# Minibinder variants against a DUF2808 domain-containing protein

The target is a DUF2808 domain-containing protein from Cyanobacteriota.

Target sequence: MKKFLLNGLAALAMTSTLAVAAVPAAQATFTAATVSEAGILRGGQDHYFEVSVEGDSLQRVRVQCITFHELDGLEIFVGDKAVEPSVNYGFEEFTLTFAEPVPTDETIRIVMKNSRVRGTINAGIDVPYRVYGTYPNLGAEVPLGTAVIRTPGGGSR

Starting binder: QNLPGYDIEEILRRQRSLKSIFERRMAEKSTKKAKLSAKVELVEKDGFLYFFVQLLKNGKAVKFFKSPADEDVDVDEILADVN

Modelled complex:
Amino acid sequence: MKKFLLNGLAALAMTSTLAVAAVPAAQATFTAATVSEAGILRGGQDHYFEVSVEGDSLQRVRVQCITFHELDGLEIFVGDKAVEPSVNYGFEEFTLTFAEPVPTDETIRIVMKNSRVRGTINAGIDVPYRVYGTYPNLGAEVPLGTAVIRTPGGGSR
Amino acid sequence: QNLPGYDIEEILRRQRSLKSIFERRMAEKSTKKAKLSAKVELVEKDGFLYFFVQLLKNGKAVKFFKSPADEDVDVDEILADVN
């Protein structure tokens, strides 16, 4: 694994990942948490999606929606239990920080109350929520997938 | 020059007015158990200006919305579902 040790040279020239990886790849097999379900509630007033936590416990979830204009709060569940993570709202995103990392094999449900899209025609559009996760021991975010939610058709004026 | 088509002084006056309106309305809705407040930020995205408004309960954001900075905000509609 000399090239992986990164001696400051073009370590990317190593193809030993192919051969060495028999062992390190097996040990380094990592299944990231993923978006596993998405839908609407209360006739489309609320949007939700779920994250199936895999690989390692999940400390933080960032949800990006560039078409998003309004949100009346969040309800967050781990399994069947409501939890209250710290929430930071940004212009096109929000970030949940869990007081305790969510264990593997749990499901996080994120309910976005009165999620509205302004500045576009709101009827019958797909609203993509891009989801990113942070594990306690990893500095970089990992993409977890995209929840795509179809807003109700023209009847939702 | 980065923001052609905007009168920045007017936008800043609109921001201060909107902040004042939300501060007053949130104070009116506050109780001993729920201290309501608001933040109004001016944000530029792709050459357009927006107000990014966060409504807070006991110092924690519970609702947000964004509105083009050159459009009127329906404060009554926004506050109708704030408890």

All structures and binding effects here come from computation rather than measurement.

## Round 1: F52→V/A61→F/K63→D

Binder F52 rests against target Y89, G90 and F91, A61 touches target Y89, and K63 forms salt bridges with target E70 and D72. Set against the starting design, F52→V/A61→F/K63→D is a weaker predicted binder and is dropped. No reliable pose emerges. Aspartate near two acidic residues may be repelled, though the edits cannot be separated.

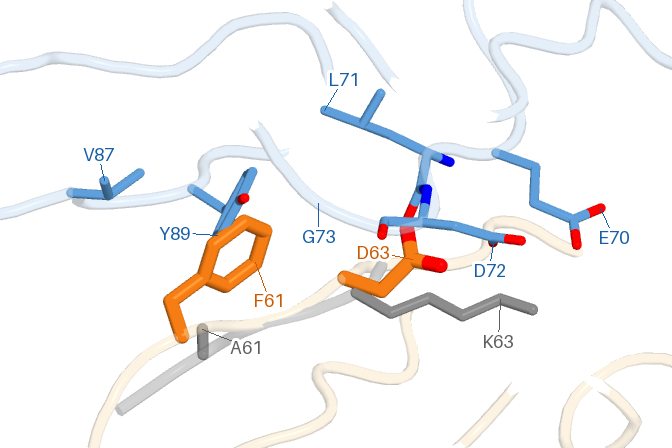
K63→D and A61→F laid onto the earlier pose near target E70, D72 and Y89, with old side chains gray, new ones orange and target residues blue. Here and below, any dashes link polar atoms that lie close in one sampled model; only those that persist from model to model count as bonds in the text.

## Round 2: V43→M

Binder V43, in strand 1, lies against target F91. V43→M is compared with the starting design, and its modelled binding is inferior. Methionine cannot be placed with confidence, but its flexibility may make it a poorer support for the ring.

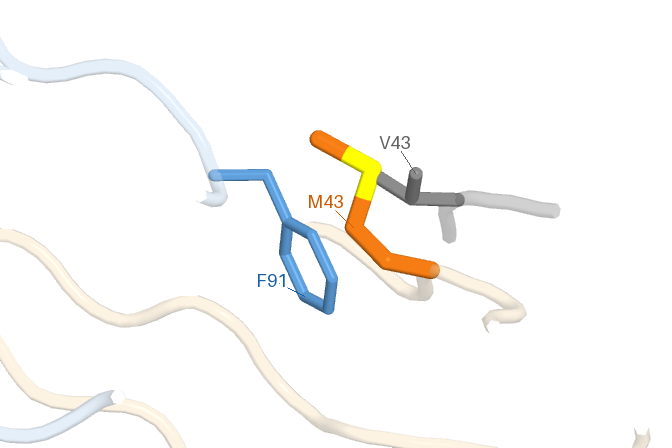
V43→M beside target F91.

## Round 3: V43→A

V43→A shortens the same binder side chain next to target F91. The edit is expected to weaken the complex, so valine stays. The pose is again uncertain, although alanine plausibly covers less of the ring and favors a strand less.

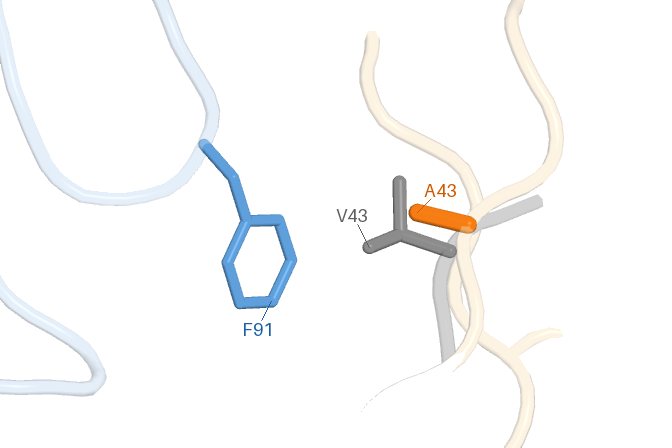
V43→A beside target F91.

## Round 4: K45→H/F65→H

Binder K45 touches target F91 and pairs with the charge of target E92, while binder F65 lies against target E70. The computed verdict on K45→H/F65→H is reduced binding, and neither edit is kept. There is no dependable pose, but a mostly neutral histidine would probably give up the salt bridge.

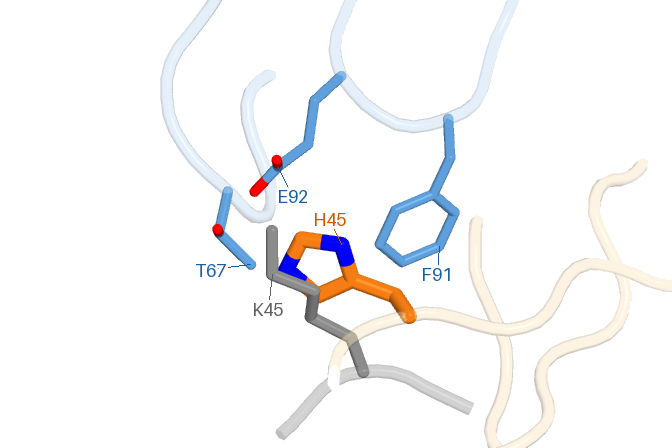
K45→H near target T67, F91 and E92.

## Round 5: F64→V

Binder F64, in strand 3, contacts target F68, L71 and Y89 and shares a backbone hydrogen bond with that leucine. With F64→V in place, the design is predicted to bind far better and becomes the best design so far.

Valine keeps the backbone bond and both aromatic contacts, and binder Q54 now reaches target Y89. Binder V62 loses its backbone bond to target G73, and binder K63 packs less closely. A compact, β-branched residue probably suits this strand pairing better than a bulky ring.

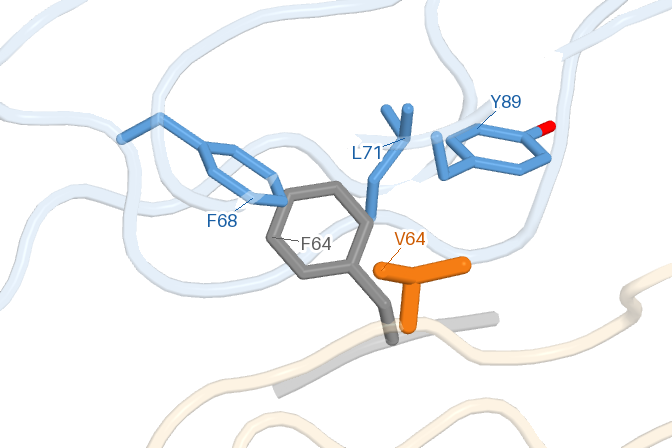
F64→V near target F68, L71 and Y89, with the old binder laid onto the new pose.

## Round 6: K66→N/D81→S

Binder K66 touches target F68, H69 and F91 and hydrogen-bonds to their backbones. Binder D81, in a loop, sits near the like charge of target D72. K66→N/D81→S is a weaker predicted binder than the best design so far and is set aside.

N66 retains only the contact with target F91, and S81 hardly reaches target D72. Losing hydrogen bonds without replacing them may outweigh any relief of repulsion.

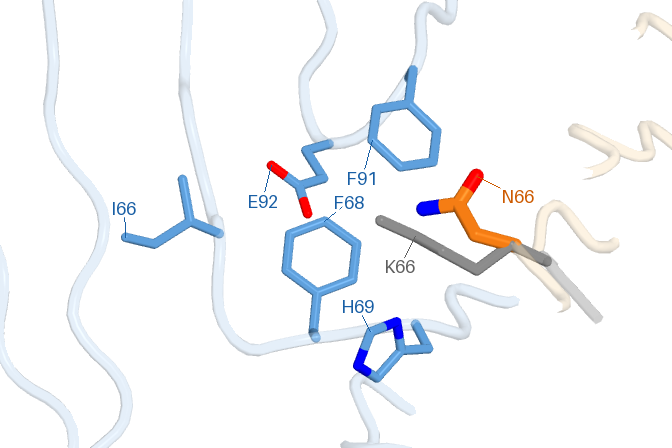
K66→N near target F68, H69 and F91.

## Round 7: L12→K/P68→Y/D81→S

Binder L12, in helix 1, and P68, in strand 3, have no lasting target contact, while D81 neighbors target D72. The modelled binding of L12→K/P68→Y/D81→S is about level with the best design so far, which stands. Y68 meets target R118, S81 grazes target E70 and D72, and K12 finds no partner. These contacts bring no evident net benefit.

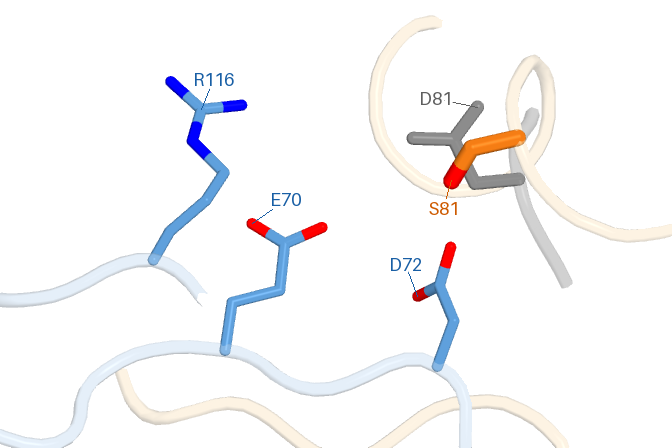
D81→S near target E70, D72 and R116.

## Round 8: L12→S/F65→L

Binder L12 lacks a steady partner, and F65 leans on target E70. L12→S/F65→L is expected to weaken the complex and is not carried forward.

L65 still touches target E70, and S12 remains out of contact. Binder K66 trades target F68 for I66 and E92, while binder Q54 leaves target Y89. Either this rearrangement or serine's poor fit in a helix could be responsible.

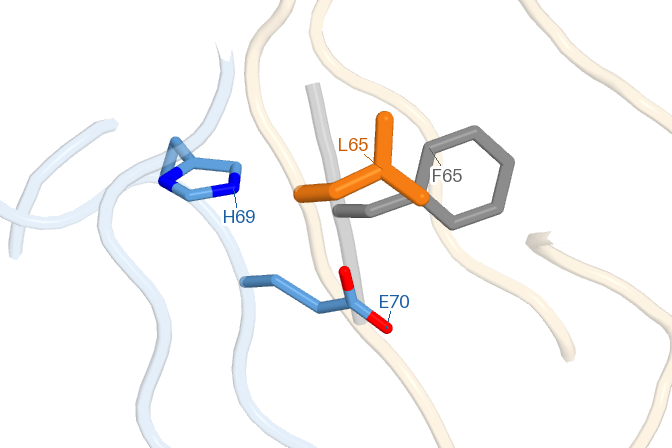
F65→L beside target H69 and E70.

## Round 9: I78→K/D81→S

Binder I78, in helix 2, makes no consistent target contact, and D81 is close to target D72. The computed verdict on I78→K/D81→S is improved binding, and both edits are kept.

K78 forms a salt bridge with target E70, and S81 hydrogen-bonds to target D72. The pair likely complements this acidic patch. Earlier combinations containing D81→S brought no gain, which points toward the lysine without isolating it.

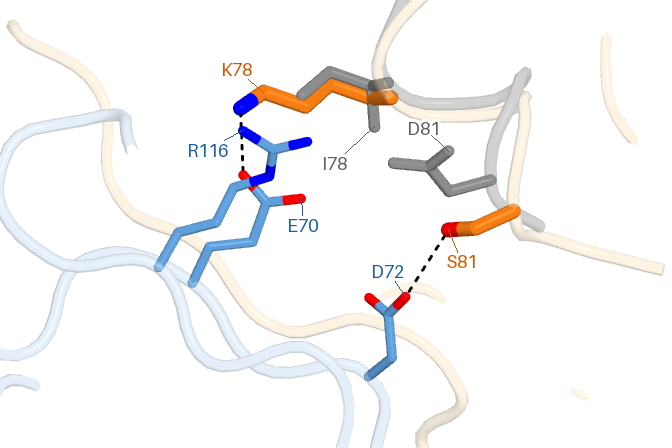
I78→K and D81→S near target E70, D72 and R116.

## Round 10: V43→W

V43→W puts a large ring where binder valine meets target F91. With it in place, the design is predicted to bind about as well as the best design so far, and valine is retained.

W43 touches target F91 plus M1, K2 and K3. Binder E41 forms a salt bridge with target K3, and binder Q15 meets target L6. The target's N-terminus may be too mobile for these additions to help.

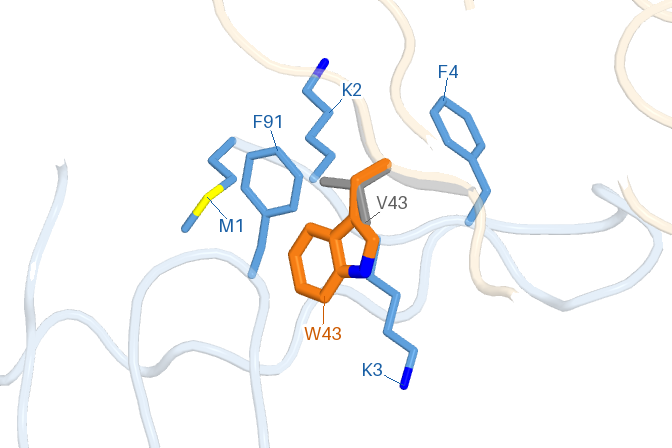
V43→W near target M1, K2, K3 and F91, with the old binder laid onto the new pose.

## Round 11: K63→I/F65→P

Binder K63 pairs with target E70 and D72, and binder F65 rests on that glutamate. Against the best design so far, K63→I/F65→P is a far weaker predicted binder and is discarded.

No trustworthy pose is available. Isoleucine cannot form salt bridges, and proline lacks a backbone NH and tends to distort strands, so either could undermine strand 3.

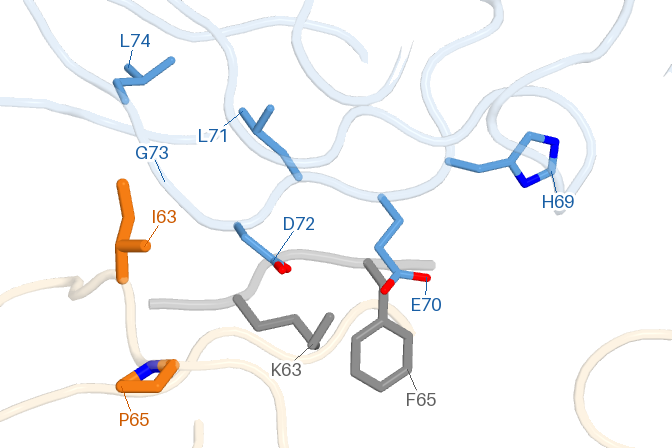
K63→I and F65→P laid onto the earlier pose near target E70, L71 and D72.

## Round 12: V43→L

V43→L lengthens the binder side chain against target F91. Its modelled binding is inferior to that of the best design so far, so it is dropped. Leucine touches the same ring, and the contacts do not explain the loss.

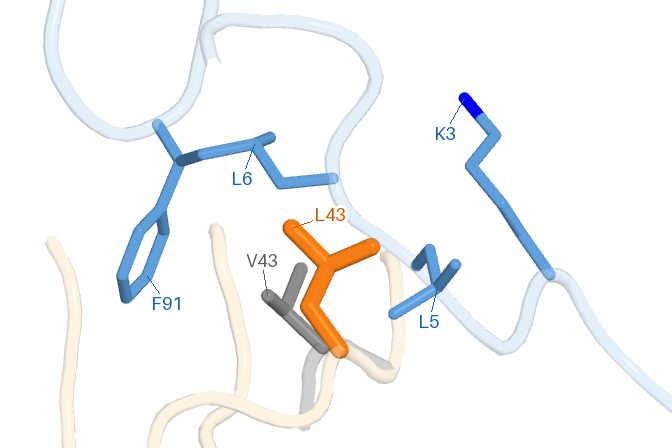
V43→L near target K3, L5, L6 and F91, with the old binder laid onto the new pose.

## Round 13: A61→L

Binder A61, in strand 3, sits against target Y89. A61→L is expected to leave the complex about as stable, and alanine stays. Leucine keeps that contact, and binder V64 gains one with target L71. The site seems to tolerate extra bulk without rewarding it.

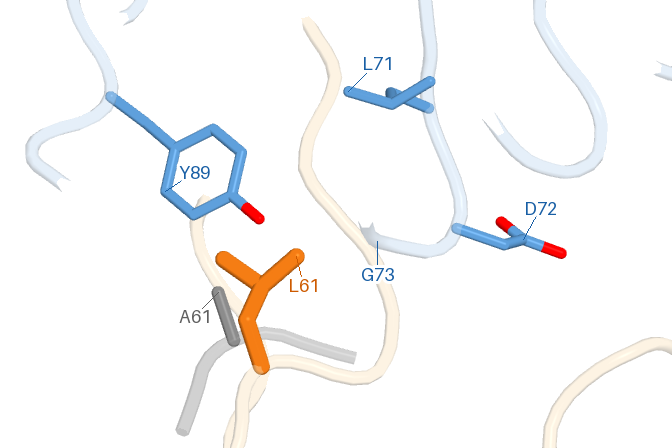
A61→L near target L71, G73 and Y89.

## Round 14: K33→S/K66→N/P68→Y

Binder K33, in a loop, and P68 have no steady partners. Binder K66 hydrogen-bonds to the target backbone at F68 and H69 and touches target F91. The computed verdict on K33→S/K66→N/P68→Y is improved binding, and all three are carried forward.

N66 bonds to the backbone of target T67 and still touches F91. Binder Y68 meets target F68, binder Y50 gains target T67 and F68, and S33 stays out of contact. K66→N and P68→Y appeared separately in variants that did not improve, so they may cooperate around this target loop, though K33→S could also contribute.

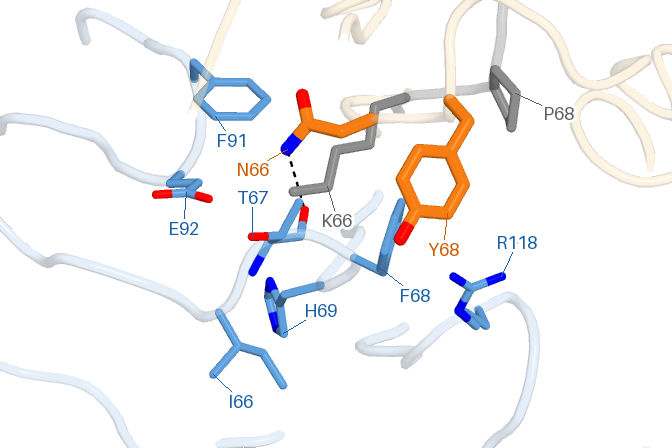
K66→N and P68→Y near target T67, F68, F91 and R118.

## Round 15: K45→R/K63→H/E71→W

Binder K45 forms a salt bridge with target E92, as K63 does with target E70 and D72. Binder E71, in a loop, only brushes target R118. With K45→R/K63→H/E71→W in place, predicted binding is far worse, and the best design so far stands.

R45 keeps its salt bridge, H63 makes hydrogen bonds instead of salt bridges, and W71 has no stable contact. Binder S81 loses its bond to target D72, and binder N66 shifts its bond from target T67 to F68. Reduced positive charge at the acidic patch is a plausible cause, though not tested alone.

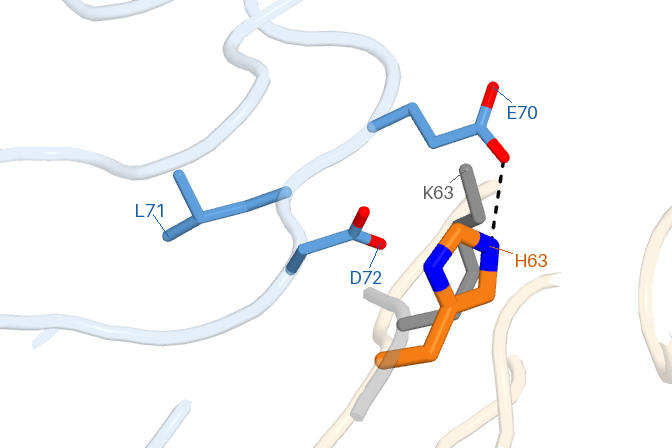
K63→H beside target E70, L71 and D72.

## Round 16: F52→M/Q54→W/V64→S

In strand 2, binder F52 covers target Y89, G90 and F91, and Q54 skims target Y89. Binder V64 lies against target L71 and Y89. F52→M/Q54→W/V64→S is a far weaker predicted binder than the best design so far and is rejected.

M52 loses target Y89, which W54 now contacts. S64 keeps only its backbone bond to target L71, and binder N66 loses its bond to target T67. Tryptophan apparently cannot make up for the lost nonpolar packing.

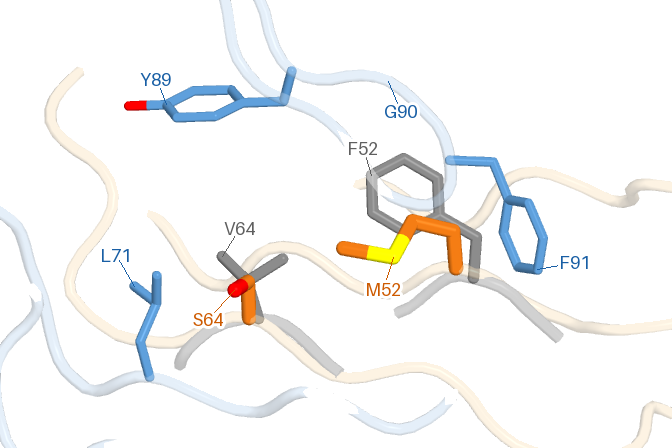
V64→S and F52→M near target L71, Y89, G90 and F91.

## The final design

The overall best carries K33→S/F64→V/K66→N/P68→Y/I78→K/D81→S. It is predicted to bind far better than the start, with a confidently modelled interface.

Final sequence: QNLPGYDIEEILRRQRSLKSIFERRMAEKSTKSAKLSAKVELVEKDGFLYFFVQLLKNGKAVKVFNSYADEDVDVDEKLASVN

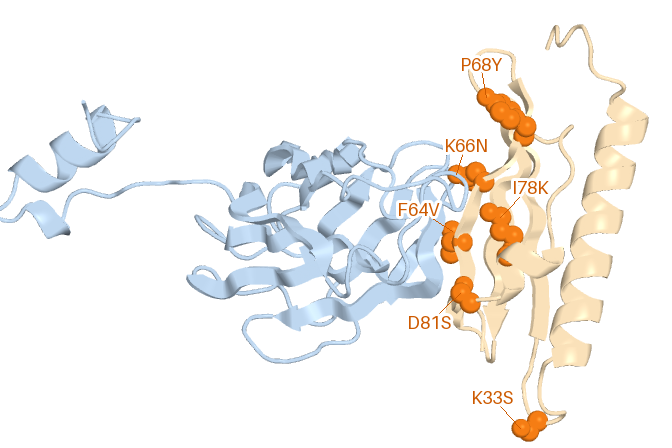
The whole final complex, with the target pale blue, the binder pale orange and side chains that differ from the start as orange spheres.

## What this target wants from a binder

The predictions favor a binder strand that pairs with the target backbone at L71, with a compact nonpolar side chain at binder position 64. Valine there gives the only large gain traced to a single edit.

Around target Y89 and F91, they favor nonpolar cover from binder V43, Y50, F52 and A61. Binder N66 and Y68 are favored in combination beside target T67 and F68. The target's acidic residues suit positive or neutral polar partners: binder K45 for E92, and binder K63, K78 and S81 for E70 and D72, with binder F65 packed alongside.

The predictions argue against alanine, leucine or methionine at binder position 43. On the less direct evidence of combined edits, they also disfavor removing binder K45 or K63, replacing F52 or F65, and putting serine at 64 or proline within the paired strand. Extra bulk from binder W43 or L61 brings no predicted gain.